# Minibinder mutations against an Agaricomycetes extracellular metalloproteinase

The target is an extracellular metalloproteinase from fungi of the class Agaricomycetes, and the chain used here may be a single domain of it.

Target sequence: MELTVGSEAIGEVWANILHNVYAKLVGSHGFASDAFTNPNSSAGNVVFLRLFYDALLLQPCNPTMVQARAAWIQADASRYKGKHKCTLWKAFASRGLGSGAVSGTYKDSTTVPSGC

The binder is a minibinder of 84 residues with this starting sequence: QRLSEEELKRRTAEILERLLESAEDPELKEVIRAALRGENVIAEAWVDDEGRIAGILLFDLRTGEAYYVTVTRDGDVNVRRLPQ

The two are predicted to dock like this:
């Protein structure tokens, strides 16, 4: 079994956010039936899989949701040259993790960077 | 008080095996089996402040279906399908 372990007590909220990220990536970039054996595919589910693990390596221990989002944006910049930036931001913003979100004040945001 | 990654994997697998035995939904059963085999399903666990597994995300990369498993302090295991 391949398992990743998060240390944040808000796991269900984050799980719902990731579900939306998946849907947006697949909607924008398609689906590949062989995602686990085709890591260089541009399909949204392959992109999701690779960004999921890259972000875990980039985020600090016990990340806030804002920090976890930042790790996803940085993972895309590093692996895909930012190709999915707007798709990711829109997915996060639709769940309150937009560009103005602040974890310490519990402030939600639905905004995205300019150009998205 | 943090458990090793291997110990957390073992405890997560035990929870999923218990859920598999009690689950009635054939789709959920297939997702649990795939997660245990490490095939097509991402499994991510969250721990509470005492290091106990409190939640497990199962994410089926083939279908886009996701399930969130909750584990109470009494050891009760519940599952819900996440809406799209």
């Amino acid at each position: 079994m391949e398992l990743t372990v998060g240390s944040e007590a808000i796991g269900e909220v984050w799980a719902n956010i990731l579900h939306n990220v998946y849907a947006k990536l697949v909607g924008s970039h398609g689906f590949a039936s062989d995602a686990f054996t085709n890591p260089n595919s541009s399909a949204g589910n392959v992109v999701f899989l690779r960004l999921f693990y890259d972000a875990l390596l980039l985020q600090p221990c016990n990340p806030t949701m804002v920090q976890a989002r930042a790790a996803w944006i940085q993972a895309d910049a590093s692996r895909y040259k930012g190709k999915h930036k707007c798709t990711l931001w829109k997915a996060f913003a639709s769940r309150g993790l937009g560009s103005g979100a602040v974890s310490g004040t519990y402030k939600d945001s639905t905004t995205v960077p300019s150009g998205c | 008080q943090r458990l090793s990654e291997e110990e957390l994997k073992r405890r997560t697998a035990e929870i999923l095996e218990r859920l598999l035995e009690s689950a009635e939904d054939p789709e959920l059963k297939e997702v649990i089996r795939a997660a245990l085999r490490g095939e097509n399903v991402i499994a991510e666990a969250w721990v509470d402040d005492e290091g106990r597994i409190a939640g497990i995300l199962l994410f089926d990369l083939r279908t886009g279906e996701a399930y969130y498993v909750t584990v109470t302090r009494d050891g009760d295991v519940n599952v819900r399908r996440l809406p799209q």

The site comprises the target's N-terminal strand around E2 to V5, a helical face from E8 to A23, a loop around F31 to F36, and a further helix bearing F48, L49 and F52. The binder meets it with a helix, four strands and their adjoining loops.

All structures here are computed, and every effect on binding comes from calculation rather than experiment. Each design adds one mutation to the incumbent, the best design up to that point.

## L82->Q

L82->Q is predicted to be damaging, so the starting design remains the incumbent. Leucine, in the binder's C-terminal loop, rests against target A15. With glutamine, the complex cannot be modelled reliably. A polar amide may be a poor partner for alanine's methyl group.

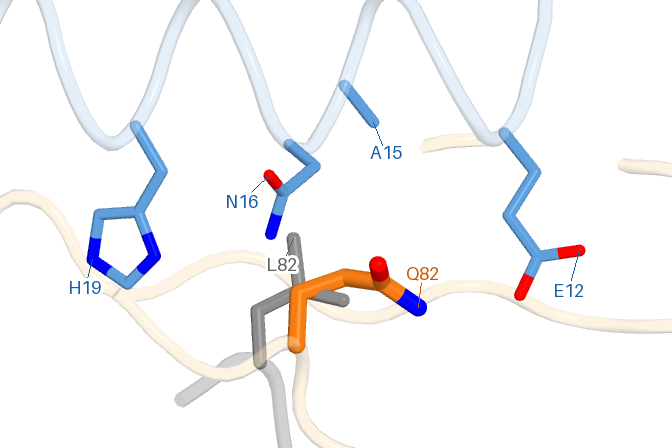
L82->Q near target E12, A15, N16 and H19, with the old side chain in gray, the new one in orange and target residues in blue. Throughout, dashed lines are the polar contacts of just the one model drawn; some don't hold up in repeat predictions, and the text doesn't count them.

## R62->I

R62->I is predicted to stabilize the complex, and this design becomes the incumbent. Arginine in this binder loop only grazes target Y22 and F31, whereas isoleucine settles against F31 and S33. The benefit could come from that closer fit or simply from removing a long, positively charged side chain that makes little contact.

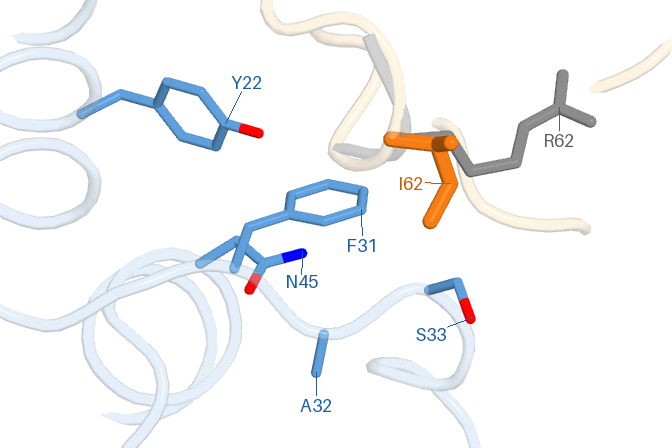
R62->I beside target Y22, F31, A32, S33 and N45.

## L61->Q

The prediction for L61->Q is severely damaging, and the incumbent stands. This loop leucine nestles among target Y22, F36, F48 and L49, while its backbone hydrogen-bonds to Y22 and N45. Glutamine leaves the binder's placement uncertain, probably because burying an amide in so hydrophobic a pocket costs it favorable interactions with water.

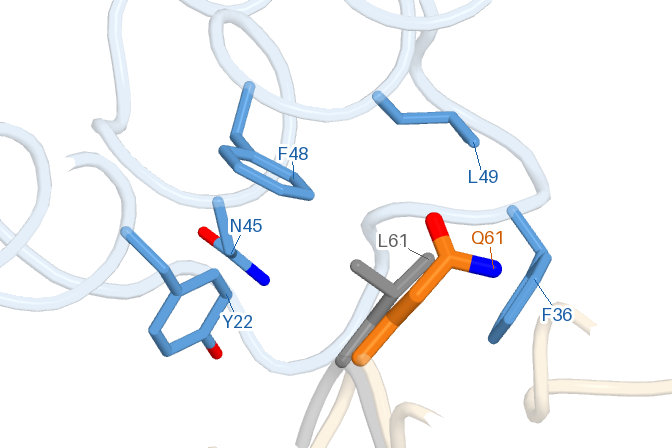
L61->Q among target Y22, F36, N45, F48 and L49.

## Y68->R

Y68->R is predicted to destabilize the complex greatly and is dropped. Tyrosine on the binder's third strand lies over target G11, E12 and A15, where the small glycine and alanine leave room for a flat ring. Arginine might seem a natural partner for E12, but no dependable binding arrangement emerges. Shape appears to matter more here than opposite charge.

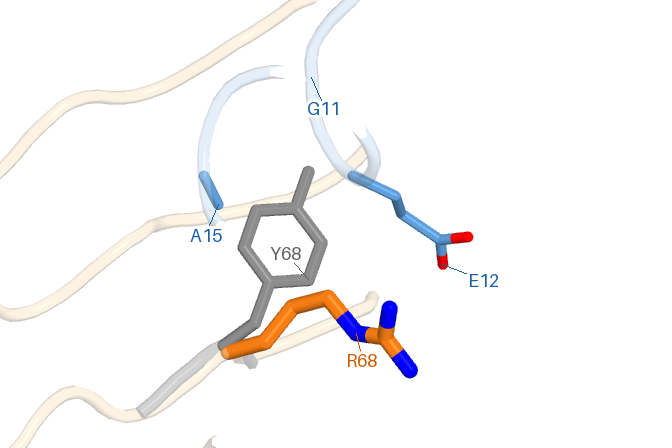
Y68->R facing target G11, E12 and A15.

## E44->M

E44->M is predicted to be highly advantageous and joins I62 in the new incumbent. Glutamate on the binder's first strand touches target F52; methionine keeps that contact and also engages T4. A flexible, nonpolar side chain plausibly suits the aromatic surface better than a carboxylate does.

The neighboring binder residues gain contacts too: I42 reaches target L49, V47 meets V5, and A43 forms a backbone hydrogen bond with the backbone of E2.

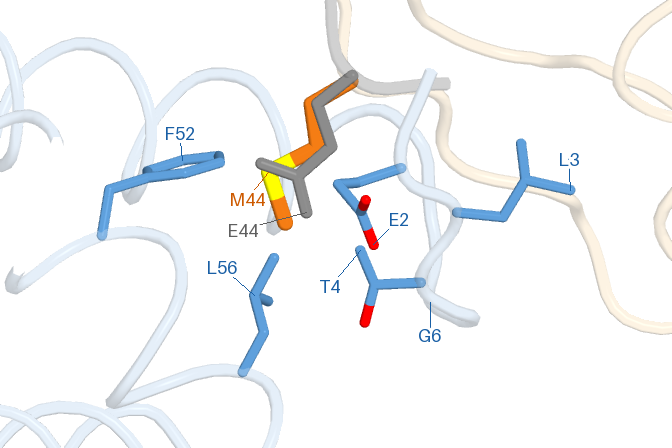
E44->M with target E2, L3, T4, G6, F52 and L56.

## A43->P

A large destabilization is predicted for A43->P, so alanine stays. On the first strand, it touches target M1 and pairs backbone to backbone with E2. The proline variant has no reliable modelled position on the target. Proline lacks an amide hydrogen and constrains the backbone, both of which would be expected to disrupt strand pairing.

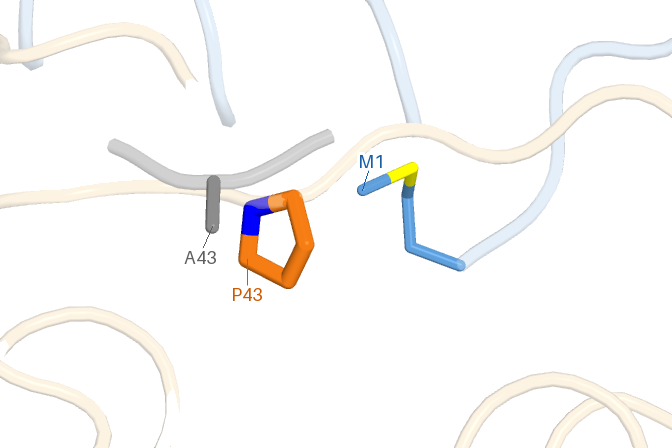
A43->P next to target M1.

## L61->Q with M44 present

Applied to the incumbent that now carries M44, L61->Q is again predicted to be severely damaging and is discarded. Leucine here contacts target Y22, F48 and L49 and retains its backbone hydrogen bonds to Y22 and N45. Glutamine once more leaves the complex poorly defined, suggesting that the improved first strand cannot compensate for a polar group in this pocket.

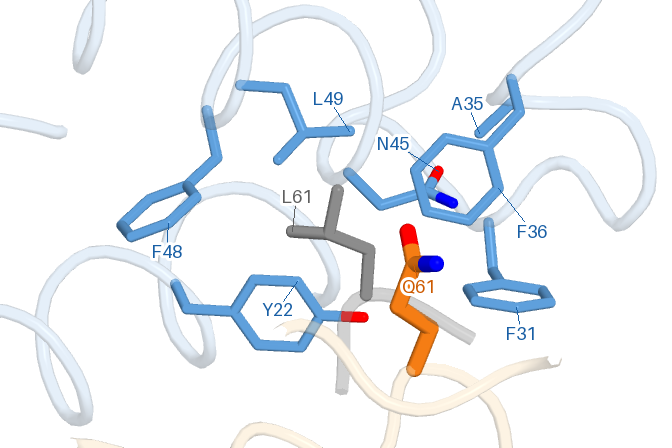
L61->Q in the M44 background, surrounded by target Y22, F31, A35, F36, N45, F48 and L49.

## F59->Y

F59->Y is predicted to be very damaging, leaving the incumbent unchanged. Phenylalanine on the binder's second strand sits against target H19, Y22 and F48. Tyrosine adds only a hydroxyl, yet the binder can no longer be placed with confidence. The recess may offer neither space nor a hydrogen-bonding partner for that group.

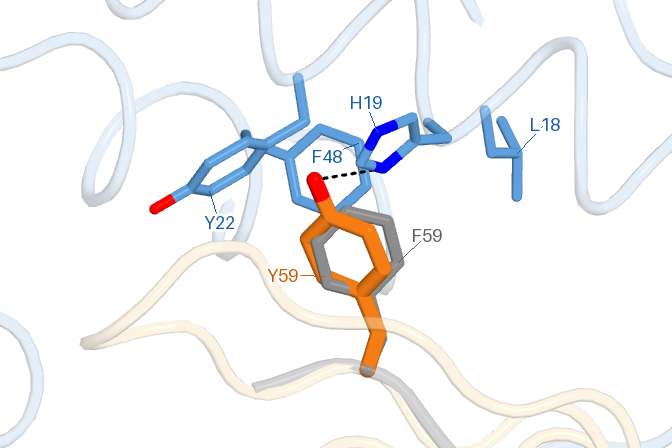
F59->Y among target L18, H19, Y22 and F48.

## L82->A

L82->A is predicted to destabilize the complex strongly and is not kept. In the incumbent, leucine covers target A15 and N16, while alanine merely brushes H19. Binder M44 gains contact with target L18 and W46 with E12, but V47 loses V5, I62 loses S33 and Y68 loses G11. Taken with the glutamine result, this suggests that position 82 needs both bulk and nonpolar character.

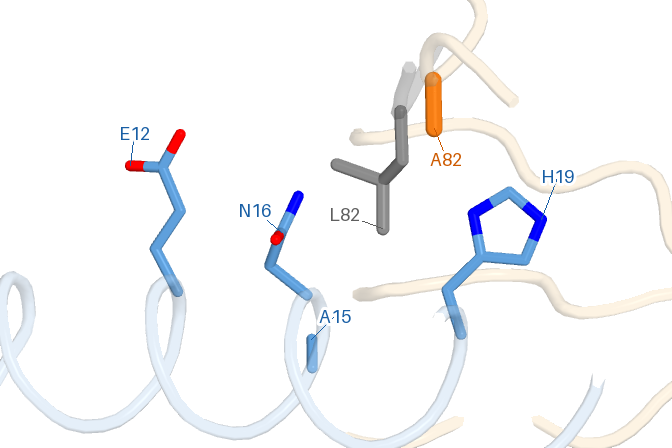
L82->A near target E12, A15, N16 and H19.

## Q84->M

The predicted effect of Q84->M is damaging, so the incumbent keeps glutamine. This C-terminal binder residue goes from skimming target H19 to resting against it, while binder N40 loses contact with target F36. That distant loss may offset the local gain, though the contacts do not establish the cause. More contact at one position need not improve the whole interface.

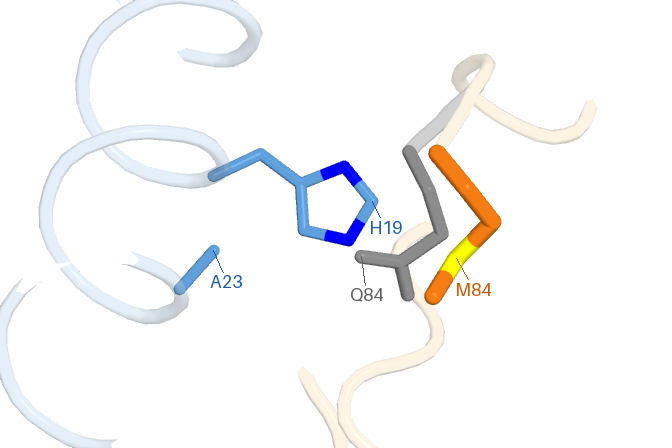
Q84->M beside target H19 and A23.

## E5->N

E5->N is predicted to destabilize the complex and is set aside. Glutamate, in the binder's N-terminal loop, has only a glancing contact with target L3, and the shorter, neutral asparagine has no consistent contact. Binder I42 also loses target L49. So slight a local change does not readily explain the outcome.

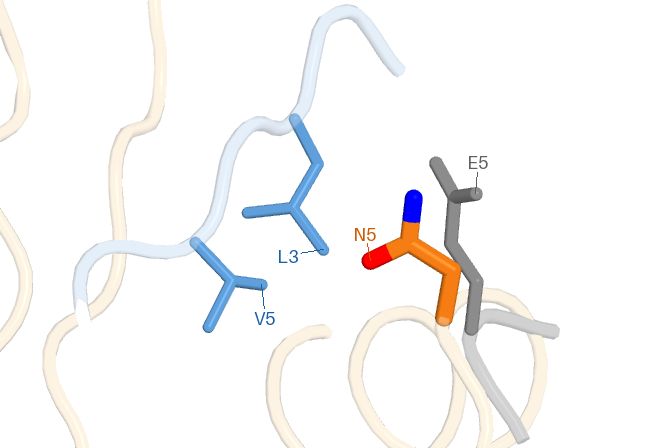
E5->N near target L3 and V5.

## Y68->L

Y68->L is predicted to be heavily damaging, and tyrosine is retained. In this incumbent, it covers target G11, E12 and A15 and hydrogen-bonds to the backbone of E8 and E12. Leucine preserves only the contact with E12.

Elsewhere, binder M44 trades target T4 for I10 and L18, W46 gains I10, V47 loses V5 and I62 loses S33. Hydrophobicity alone seems unable to replace a broad ring with a hydroxyl at its tip.

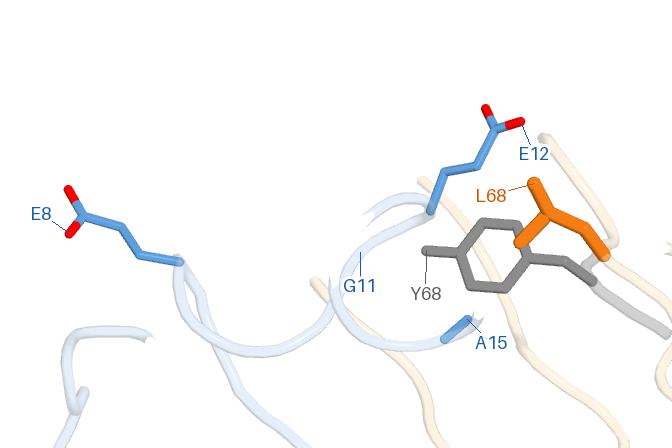
Y68->L facing target E8, G11, E12 and A15.

## A43->H

With A43->H, the complex is predicted to be destabilized, and the incumbent holds. Histidine still touches target M1, but alanine's backbone hydrogen bond to E2 disappears. Unlike proline, histidine has an amide hydrogen, so its bulk may instead push the strands out of alignment. Both results point toward a small residue that permits pairing.

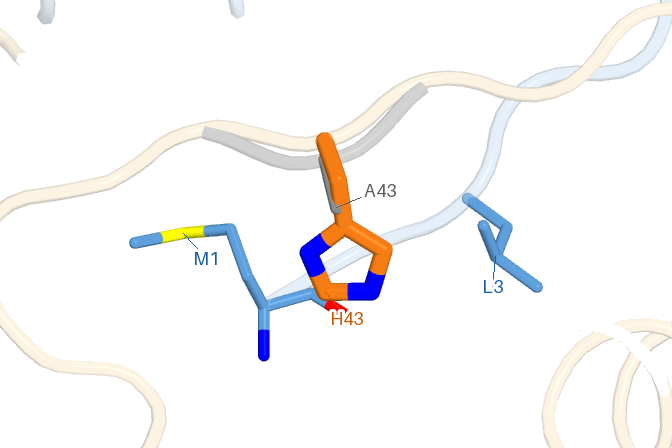
A43->H next to target M1 and L3.

## K9->W

K9->W is predicted to be strongly damaging and is not carried forward. On the binder's helix, lysine and tryptophan both contact target M1. The differences appear farther away, where binder I42 loses target L49 and I62 loses S33. The rigid indole may shift the binder's seating, although the local contacts do not explain a penalty this large.

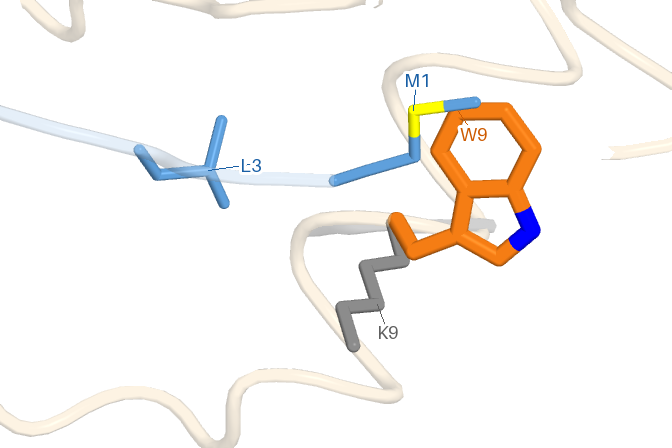
K9->W beside target M1 and L3.

## F59->A

F59->A is predicted to destabilize the complex severely, so phenylalanine remains. Alanine removes the ring that lies against target H19, Y22 and F48, and no trustworthy model of the complex results. Together with the tyrosine variant, this suggests a closely fitted recess that needs filling but cannot accept an extra polar group.

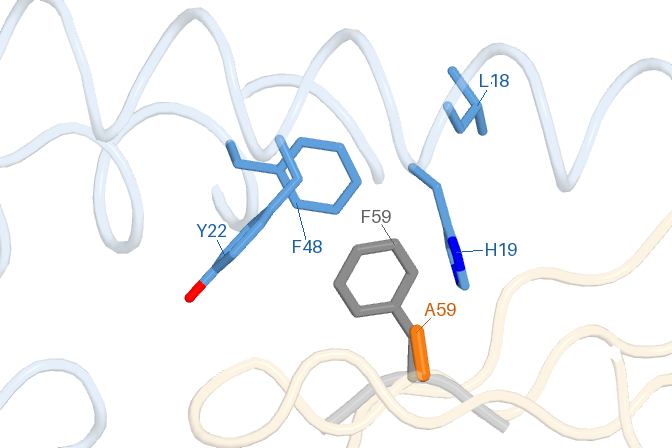
F59->A among target L18, H19, Y22 and F48.

## Y68->G

For Y68->G, the prediction is very damaging, and the incumbent is unchanged. Glycine gives up the ring over target G11, E12 and A15 and the hydroxyl that bonds to the backbone of E8 and E12. It may also loosen the binder's strand, and the binding arrangement becomes uncertain. Like arginine and leucine, it lacks tyrosine's combination of flat surface and polar tip.

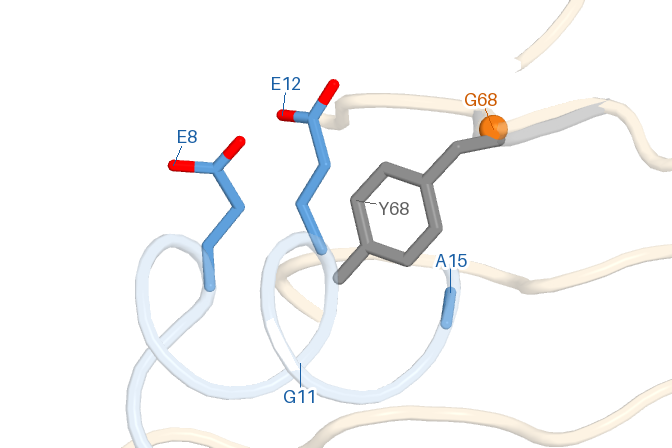
Y68->G, with the variant laid onto the earlier design's pose, near target E8, G11, E12 and A15.

## P83->K

P83->K is predicted to be advantageous and enters the incumbent alongside M44 and I62. In the C-terminal loop, proline's backbone hydrogen-bonds to target H19. Lysine loses that bond and only grazes N16 and H19.

Meanwhile, binder E5 settles against target L3, M44 gains E2 and Y68 gains E8, although V47 loses V5. Lysine's own contacts do not account for the improvement; a more flexible tail may let the rest of the binder sit better.

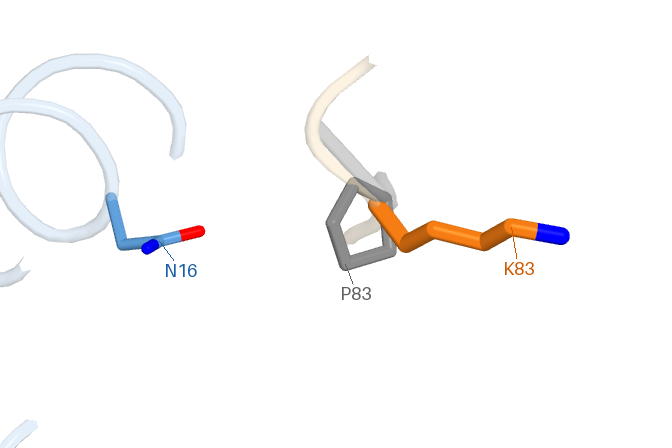
P83->K near target N16.

## A45->S

A45->S is predicted to be damaging and is not adopted. On the first strand, alanine and serine both make backbone hydrogen bonds with the backbone of target E2 and T4, but the serine design loses the contact between binder K9 and target L3. The added hydroxyl may disturb the fit beside the paired strands, though the evidence is indirect.

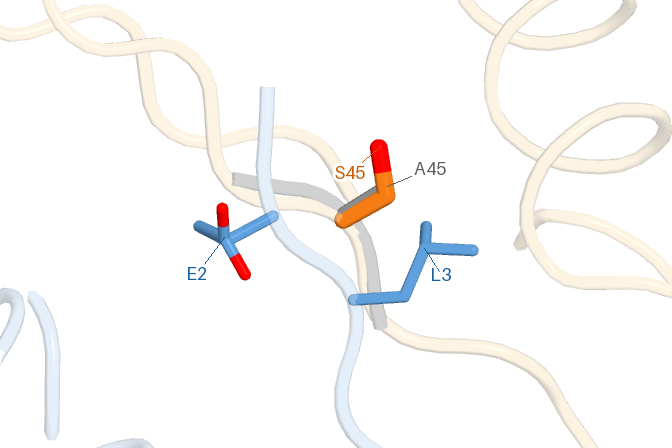
A45->S beside target E2 and L3.

## I62->E

I62->E is predicted to be tolerated, with essentially no change, so the incumbent keeps isoleucine. That loop residue rests against target S33, whereas glutamate only skims Y22, F31 and S33. Close hydrophobic contact therefore seems unnecessary here, and the earlier gain from R62->I may owe more to removing arginine than to adding isoleucine.

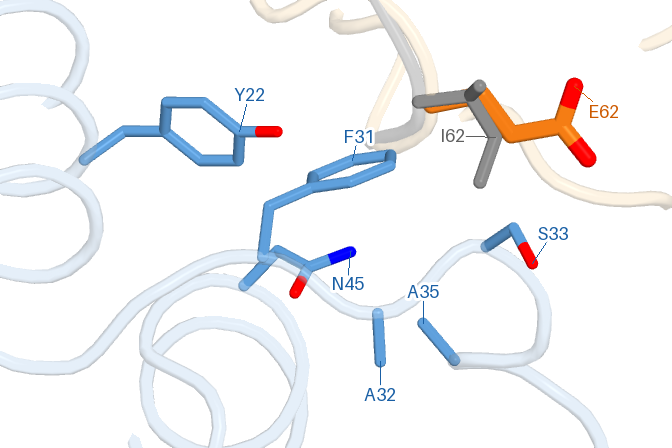
I62->E near target Y22, F31, A32, S33, A35 and N45.

## The resulting design

The best design overall carries R62->I, E44->M and P83->K. It is predicted to be greatly stabilized in complex relative to the start, and its interface is modelled with confidence.

Final sequence: QRLSEEELKRRTAEILERLLESAEDPELKEVIRAALRGENVIAMAWVDDEGRIAGILLFDLITGEAYYVTVTRDGDVNVRRLKQ

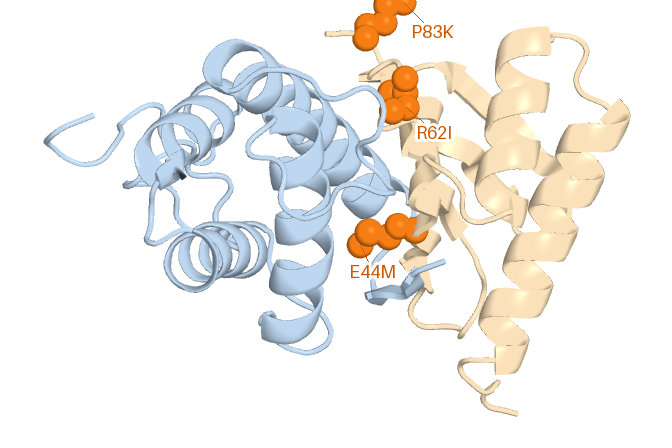
The whole final complex, with the target in pale blue, the binder in pale orange and side chains that differ from the start as orange spheres.

## What the target wants from a binder

The predictions favor a binder strand that pairs with the target's N-terminal backbone, here joining binder A43, A45 and V47 to target E2, T4 and G6. Alanine is preferred over proline or histidine at 43 and over serine at 45. Between them, position 44 favors nonpolar methionine over glutamate, reaching target F52 and L56.

Against the target's helices, the predictions favor closely matched side chains. Binder F59 supplies an unsubstituted ring for target L18, H19, Y22 and F48, and L61 fills the hydrophobic pocket at Y22, F36, F48 and L49. Binder Y68 covers target G11 and A15 while bonding to the backbone nearby, and L82 provides nonpolar bulk over A15 and N16. Avoid shrinking F59, Y68 or L82, adding polar groups at 59, 61 or 82, or replacing Y68 with arginine or leucine.

At the binder's margins, isoleucine or glutamate is favored over arginine at 62, and lysine over proline at 83. E5, K9 and Q84 are each predicted to outperform the one replacement tried, and the results at 9 and 84 caution against adding hydrophobic groups merely to increase contact.